# Changing a minibinder against CheY

The target is the bacterial chemotaxis response regulator CheY.

Target sequence: MRVLLVDDNEELREFLALCLSEASIEVVESADAVGALQRAEGEKFDAYVIDSVLENGDGLSLVSELRNLKNGRAVPILLMSSISTSLARRMAQTAGCTEFLVKPFGQMQFLEQVKALEKRR

Starting binder sequence: QKRPSFKDLFLEVRENPDLTKEDVKKAFIDFAKENSPDSAKGLEARSYWLNYALSIAEEREAQ

This is the structural model for those sequences.
Amino acid sequence: MRVLLVDDNEELREFLALCLSEASIEVVESADAVGALQRAEGEKFDAYVIDSVLENGDGLSLVSELRNLKNGRAVPILLMSSISTSLARRMAQTAGCTEFLVKPFGQMQFLEQVKALEKRR
Amino acid sequence: QKRPSFKDLFLEVRENPDLTKEDVKKAFIDFAKENSPDSAKGLEARSYWLNYALSIAEEREAQ
């Protein structure tokens, strides 16, 4: 399983990457939307894991752009967000997210959600 | 030289089975005072690393 992980919070991204790598999930990291799109255009991934808040942009805009890529059109997307209102969930669904993970979460919950994305494909 | 990170601190906690939950809490508080100013991103990241470290210490104490 190969995952593109997008989060501008470097130390949080390190935590998420450690969780994935210790579960033998290959992770490619990006700190921003531009880098994420470049990697997604050039490579195939089994899932995208995206923070809803990104520096110089937002995660839902990135999700929409990934869905415009041929390689990204069907790839499962997990959006991580501290906001869990019905509106936020509907906006995520409309943008093309597959699953929604509410912050805060633990290492086991994160891994369970990411592994579940593979079954969604 | 490489600067220490929350990851480095977490790995030290995982490799030291004698640390209690209170030892872990203090270590993360002290580290944050010295290495991560009070920013929203820093506080968020600390909580994830700390909670994982605490879960390890808690499992050790239950045994």
């Amino acid at each position: 399983m190969r995952v593109l992980l997008v989060d501008d919070n470097e130390e949080l991204r390190e935590f998420l990457a450690l969780c994935l790598s210790e579960a033998s999930i290959e992770v490619v990291e990006s700190a921003d939307a531009v880098g994420a799109l470049q990697r997604a255009e050039g490579e195939k991934f089994d899932a995208y894991v995206i923070d809803s808040v990104l520096e110089n942009g937002d995660g839902l805009s990135l999700v929409s752009e990934l869905r415009n890529l041929k390689n990204g059109r069907a790839v499962p997307i997990l959006l991580m967000s501290s906001i869990s209102t019905s509106l936020a969930r509907r906006m995520a669904q409309t943008a093309g997210c597959t699953e929604f993970l509410v912050k805060p979460f633990g290492q086991m919950q994160f891994l369970e959600q990411v592994k579940a994305l593979e079954k969604r494909r | 030289q490489k600067r220490p990170s929350f990851k480095d601190l977490f790995l030290e906690v995982r490799e030291n089975p004698d640390l209690t939950k209170e030892d872990v809490k203090k270590a993360f508080i002290d580290f944050a005072k010295e290495n991560s100013p009070d920013s929203a991103k820093g506080l968020e990241a600390r909580s994830y690393w700390l909670n994982y470290a605490l879960s390890i210490a808690e499992e050790r104490e239950a045994q």

All structures and binding effects here are computed estimates that still need experimental testing.

## Y48D+W49H

Incorporating Y48D+W49H is predicted to reduce affinity sharply against the starting design, our initial reference. In the binder's third helix, Tyr48 rests against target Leu12, Phe15, Pro104 and Phe105. Its neighbour Trp49 covers target Glu14, Phe15 and Leu18 and hydrogen bonds to the Glu11 backbone. The mutant cannot be placed reliably on CheY, probably because smaller, more polar side chains suit this largely hydrophobic surface poorly.

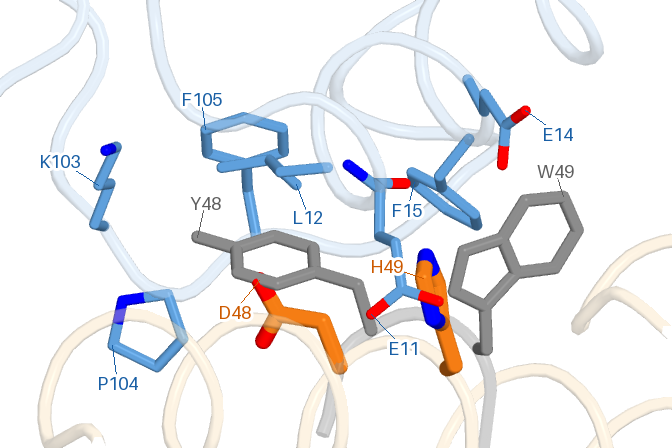
Y48D+W49H laid onto the reference pose near target Leu12, Phe15 and Phe105, with old side chains gray, new ones orange and target residues blue. In every panel, a dashed line is a polar contact in that particular model; some don't hold up in repeat predictions, and the text doesn't count them.

## Y48I+W49V+R60W

What Y48I+W49V+R60W does, basically, is greatly reduce predicted binding. Binder Arg60, further along helix 3, has no lasting target contact, so suspicion falls on the other changes. Isoleucine and valine are hydrophobic, yet no dependable binding mode emerges. Both are shorter than the rings they replace, and their beta-branching is less favorable in a helix.

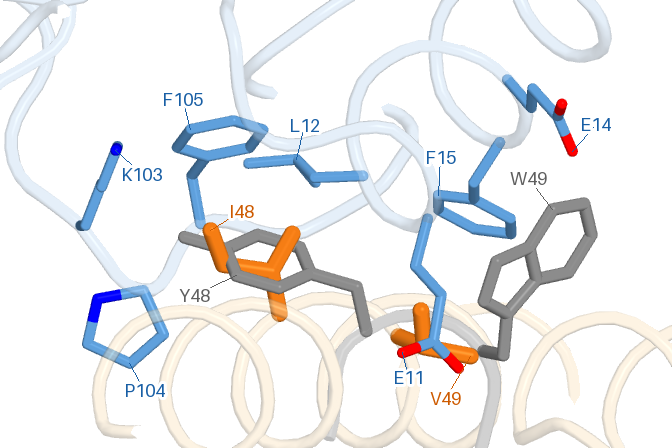
Y48I+W49V beside target Leu12, Phe15, Pro104 and Phe105.

## R14Q+W49V

Let's talk about R14Q+W49V. It severely hurts modelled binding. Arg14, in binder helix 1, forms a salt bridge with target Glu22, which neutral glutamine cannot do. Valine lacks both the broad face and the side-chain hydrogen bond donor of binder Trp49. The mutant's placement is uncertain, so keeping its Tyr48 appears insufficient.

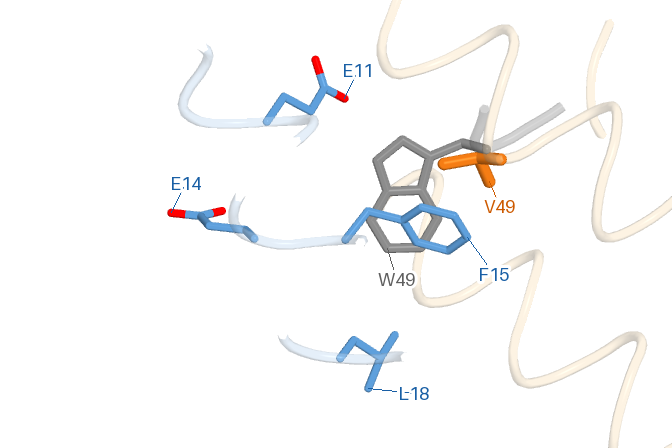
W49V with target Glu11, Glu14, Phe15 and Leu18.

## F6K+Y48V

In the presence of F6K+Y48V, computed binding appears greatly diminished. Binder Phe6, in helix 1, lies against target Glu11. A lysine could in principle pair with that acid, but the mutant yields no trustworthy complex in which to check. Losing aromatic packing on two helices is a plausible cause, with each change's share unknown.

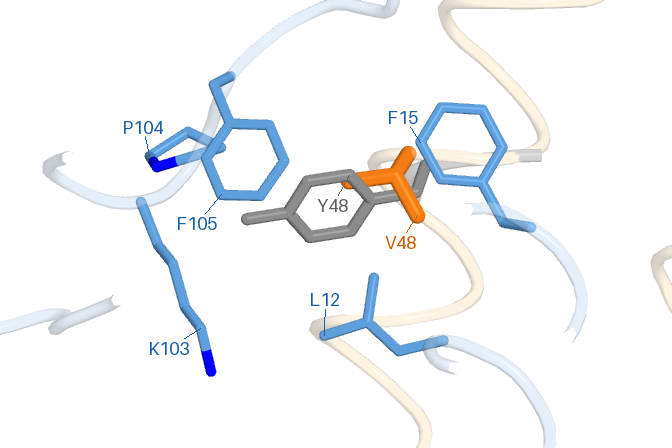
Y48V among target Leu12, Phe15, Pro104 and Phe105.

## S5R+S36H+A45H

Incorporating S5R+S36H+A45H is expected to lower affinity substantially. Binder Ser5 and Ser36 sit in loops that only graze CheY. The new Arg5 gains a salt bridge to target Glu14, while His36 makes no stable contact.

In helix 3, binder Ala45 fits against target Glu11 and Leu12. Histidine keeps only Glu11, and binder Glu44 loses Leu12 too. The ring may crowd a spot suited to a methyl group, outweighing the new charge pair.

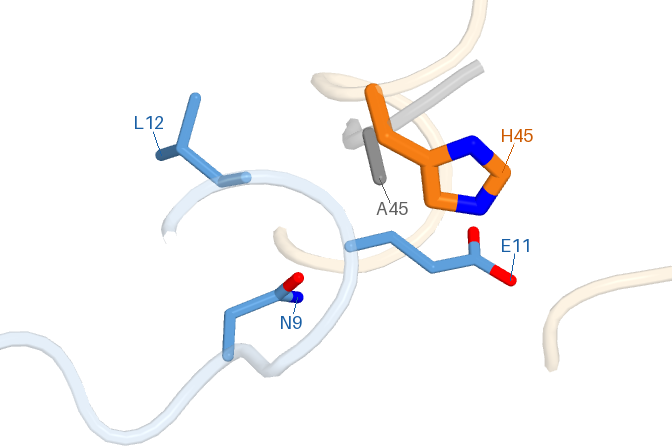
A45H next to target Asn9, Glu11 and Leu12.

## R14V+K41E

The basic effect of R14V+K41E is to weaken predicted binding. Binder Val14 gives up the salt bridge to target Glu22. In helix 3, binder Lys41 pairs with target Asp8 and Glu55. Glutamate retains its packing and backbone hydrogen bond with target Asn9, but puts a negative charge near Asp8. Both changes remove a positive partner for an acidic site, which likely explains the decline.

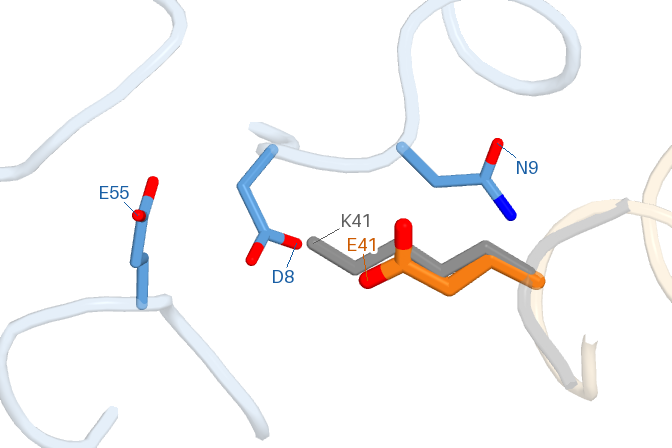
K41E with target Asp8, Asn9 and Glu55.

## Y48T+Y52D

Let's turn to Y48T+Y52D. It is predicted to hurt binding badly. Binder Tyr52 sits one helical turn beyond Tyr48 and leans on target Phe15 and Gln107. Replacing both rings with short polar groups leaves no well-defined complex. Since both tyrosines touch target Phe15, poorer burial of that residue is a reasonable explanation.

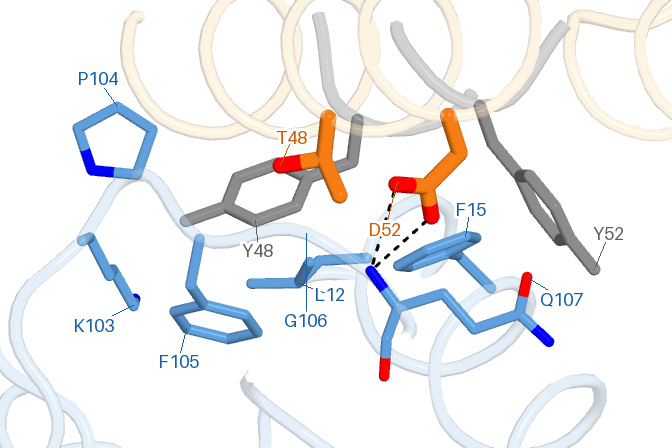
Y48T+Y52D near target Leu12, Phe15, Phe105 and Gln107.

## Y48E+Y52Q

With Y48E+Y52Q present, modelled binding appears much weaker. These polar side chains are longer than threonine and aspartate, but the binder again finds no convincing position. Extra reach apparently cannot replace an aromatic face, and burying a charge against target Leu12 and Phe105 would be costly.

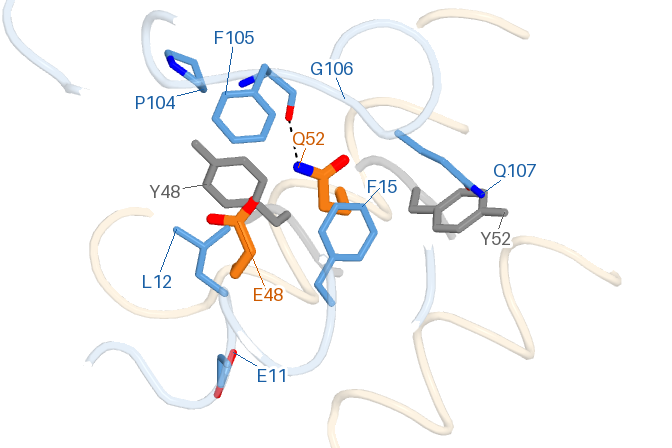
Y48E+Y52Q beside target Leu12, Phe15, Pro104 and Gln107.

## Y48F+W49M+Y52H

Introducing Y48F+W49M+Y52H cuts predicted affinity steeply. The changes look mild: phenylalanine keeps a ring, methionine is hydrophobic and histidine is aromatic. Together, however, they remove both tyrosine hydroxyls and the indole that bonds to the backbone of target Glu11. No reliable arrangement results, and we cannot tell whether Y48F alone would be tolerated.

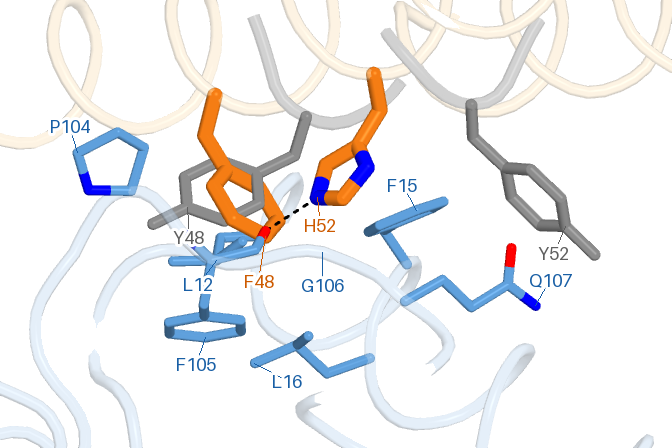
Y48F+Y52H with target Leu12, Phe15, Phe105 and Gln107.

## S5F+F6M

What S5F+F6M does, in essence, is reduce computed binding. Despite its size, binder Phe5 only brushes target Glu10, Glu11 and Glu14, and binder Met6 meets Glu11 more lightly than Phe6 does. Elsewhere, binder Lys41 loses its salt bridge to target Glu55, and binder Glu44 comes off target Leu12. A ring beside this acidic edge seems to offer little in return. The starting design remains the reference.

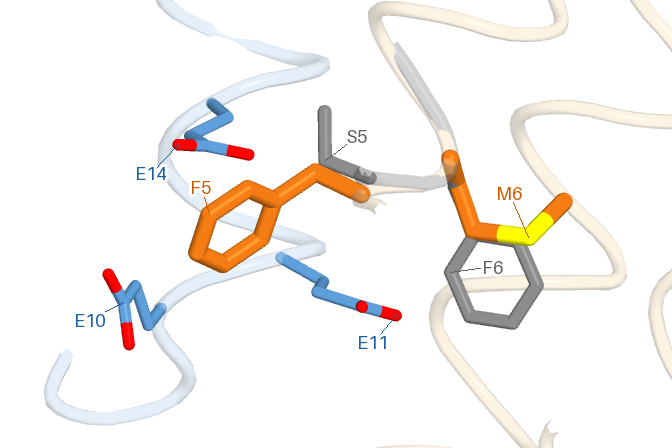
S5F+F6M alongside target Glu10, Glu11 and Glu14.

## S5T+N16D

Let's consider S5T+N16D. It helps predicted binding, and this mutant becomes the reference. Both changes lie in binder loops. Thr5 skims target Glu11 and Glu14 just as serine does, and position 16 has no persistent contact before or after. The difference appears at binder Phe6, which gains a backbone hydrogen bond with target Glu11. A subtle adjustment at the start of helix 1 may be responsible, though neither change is tested alone.

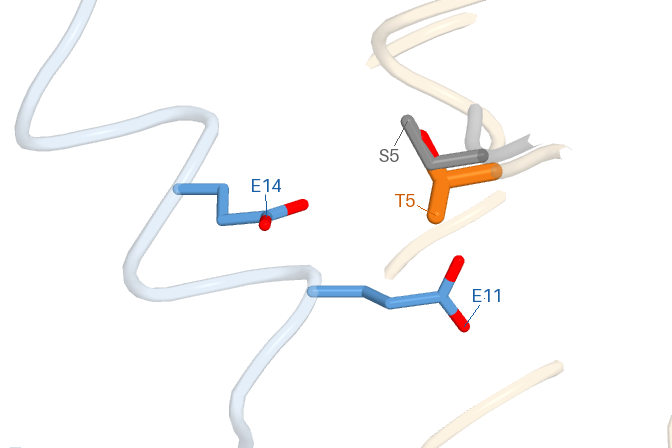
S5T near target Glu11 and Glu14.

## E15A+G42N

In the presence of E15A+G42N, modelled binding appears enhanced, so both changes join the reference. Binder position 15, in helix 1, has no regular target contact with either residue. In helix 3, Asn42 adds only a glancing touch on target Glu11. These contacts do not explain the gain. Alanine favors helices and replacing glycine restricts the backbone, so a steadier binder is one possibility.

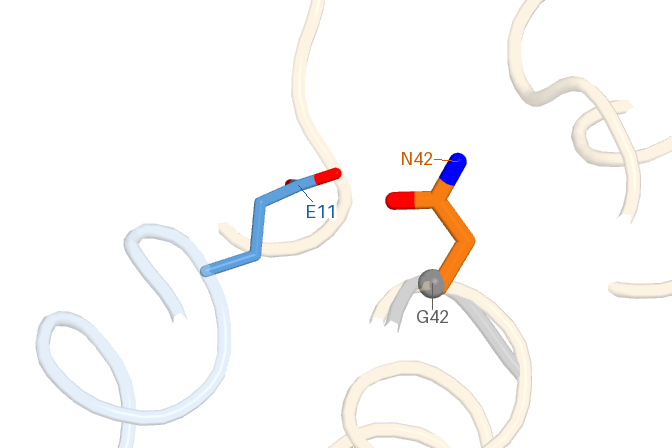
G42N beside target Glu11.

## K2R+F6L+Y52W

Incorporating K2R+F6L+Y52W is predicted to boost affinity, and all three changes pass into the reference. Binder loop position 2 still does not engage CheY, while Leu6 preserves the packing and backbone hydrogen bond with target Glu11.

Binder Trp52 keeps the tyrosine's contacts with target Phe15 and Gln107 and extends to Leu18 and Cys19. Wider coverage of this hydrophobic helix face is the likeliest explanation, although the accompanying changes may contribute.

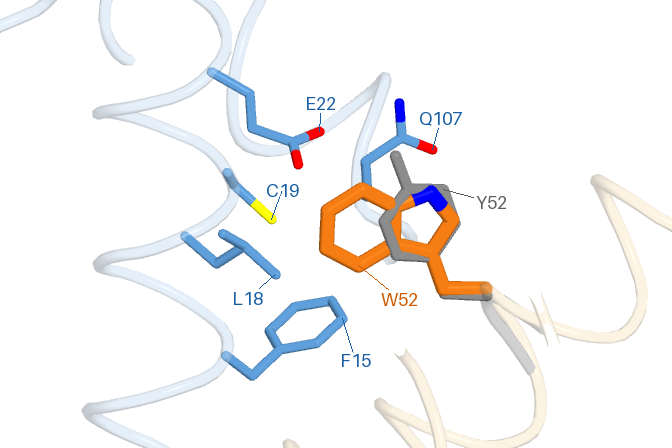
Y52W with target Phe15, Leu18, Cys19 and Gln107.

## R14E+A15G+Y48I

What R14E+A15G+Y48I does, basically, is weaken expected binding by a wide margin. Binder Glu14 faces target Glu22 with a like charge, and Gly15, still off the interface, may loosen helix 1. Binder Ile48 holds target Leu12 and Phe15 but no longer reaches Pro104 or Phe105.

Binder Leu6 also loses its hydrogen bond to target Glu11, and binder Glu44 its contact with target Leu12. Binder Lys41 gains salt bridges to target Asp7 and Asp51 and a hydrogen bond to the Val53 backbone, apparently too little to compensate.

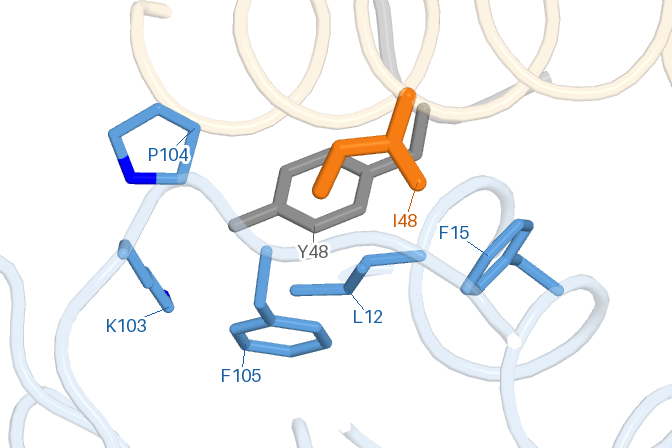
Y48I among target Leu12, Phe15, Pro104 and Phe105.

## R2K+Y48V+W49V

Let's talk about R2K+Y48V+W49V. It strongly impairs computed binding. Restoring binder Lys2 adds no contact. Val48 touches target Leu12, Lys103, Pro104 and Phe105 but loses Phe15, while Val49 retains only target Phe15 and forfeits the hydrogen bond.

The binder shifts: its Phe10 moves from target Leu18 to Phe15, and its Lys41 picks up target Asp7 and Asp51. Its Glu44 and Ala45 lose target Leu12 and Glu11, respectively. The valines seem too small to support the original fit.

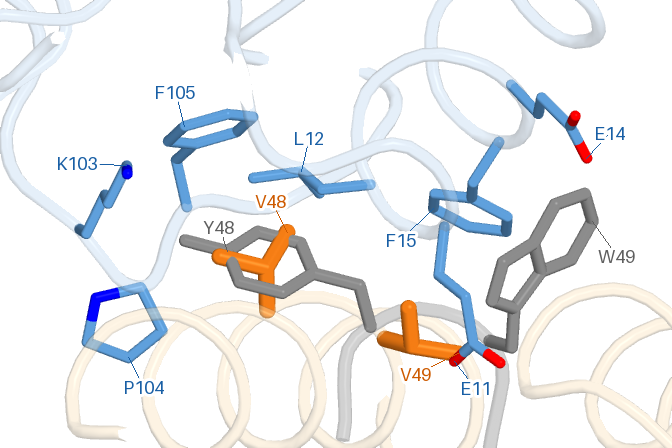
Y48V+W49V near target Leu12, Phe15, Lys103 and Phe105.

## Y48I+W52Q

With Y48I+W52Q in place, predicted binding appears heavily diminished, and the reference stands. The binder loses the ring that reaches target Pro104 and Phe105 along with the one covering target Leu18 and Cys19. Its position on CheY becomes unresolved, consistent with a need for broad side chains at both ends of this patch.

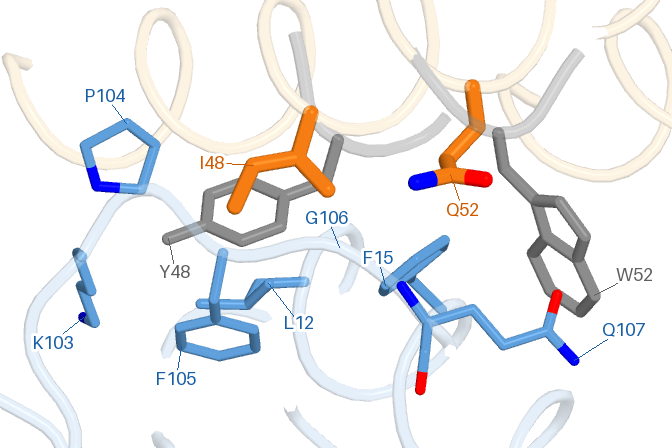
Y48I+W52Q beside target Leu12, Phe15, Phe105 and Gln107.

## The final design

The best design carries K2R+S5T+F6L+E15A+N16D+G42N+Y52W. It is predicted to bind far better than the start, with a confidently modelled interface.

Final sequence: QRRPTLKDLFLEVRADPDLTKEDVKKAFIDFAKENSPDSAKNLEARSYWLNWALSIAEEREAQ

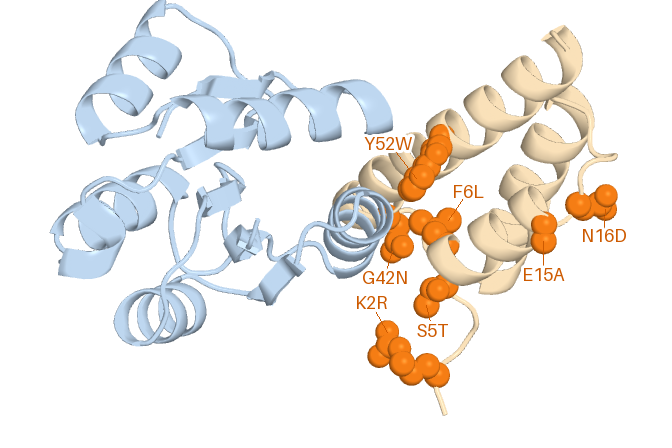
The whole final complex, with the target pale blue, the binder pale orange and side chains that differ from the start as orange spheres.

## What CheY wants from a binder

The predictions favor large aromatic side chains on binder helix 3, gathered around target Phe15. Binder Tyr48 spans target Leu12 and the Pro104–Phe105 loop, binder Trp49 combines packing with a hydrogen bond to the target's Glu11 backbone, and binder Trp52 reaches target Leu18 and Cys19.

Around this core, they favor complementary charges: binder Arg14 opposite target Glu22, binder Lys41 opposite target Asp8, and binder Glu44 opposite target Lys103. Small binder Ala45 suits the close approach to target Leu12, while hydrophobic binder Leu6 and Phe10 rest on target Glu11 and Leu18, respectively.

The predictions argue against smaller or more polar residues at binder positions 48, 49 and 52, bulk at 45, and acids at 14 or 41. Because every mutant combines changes, these preferences are inferences. The most consistent is to keep the aromatic core, since new salt bridges elsewhere do not rescue predicted binding in the mutants that shrink it.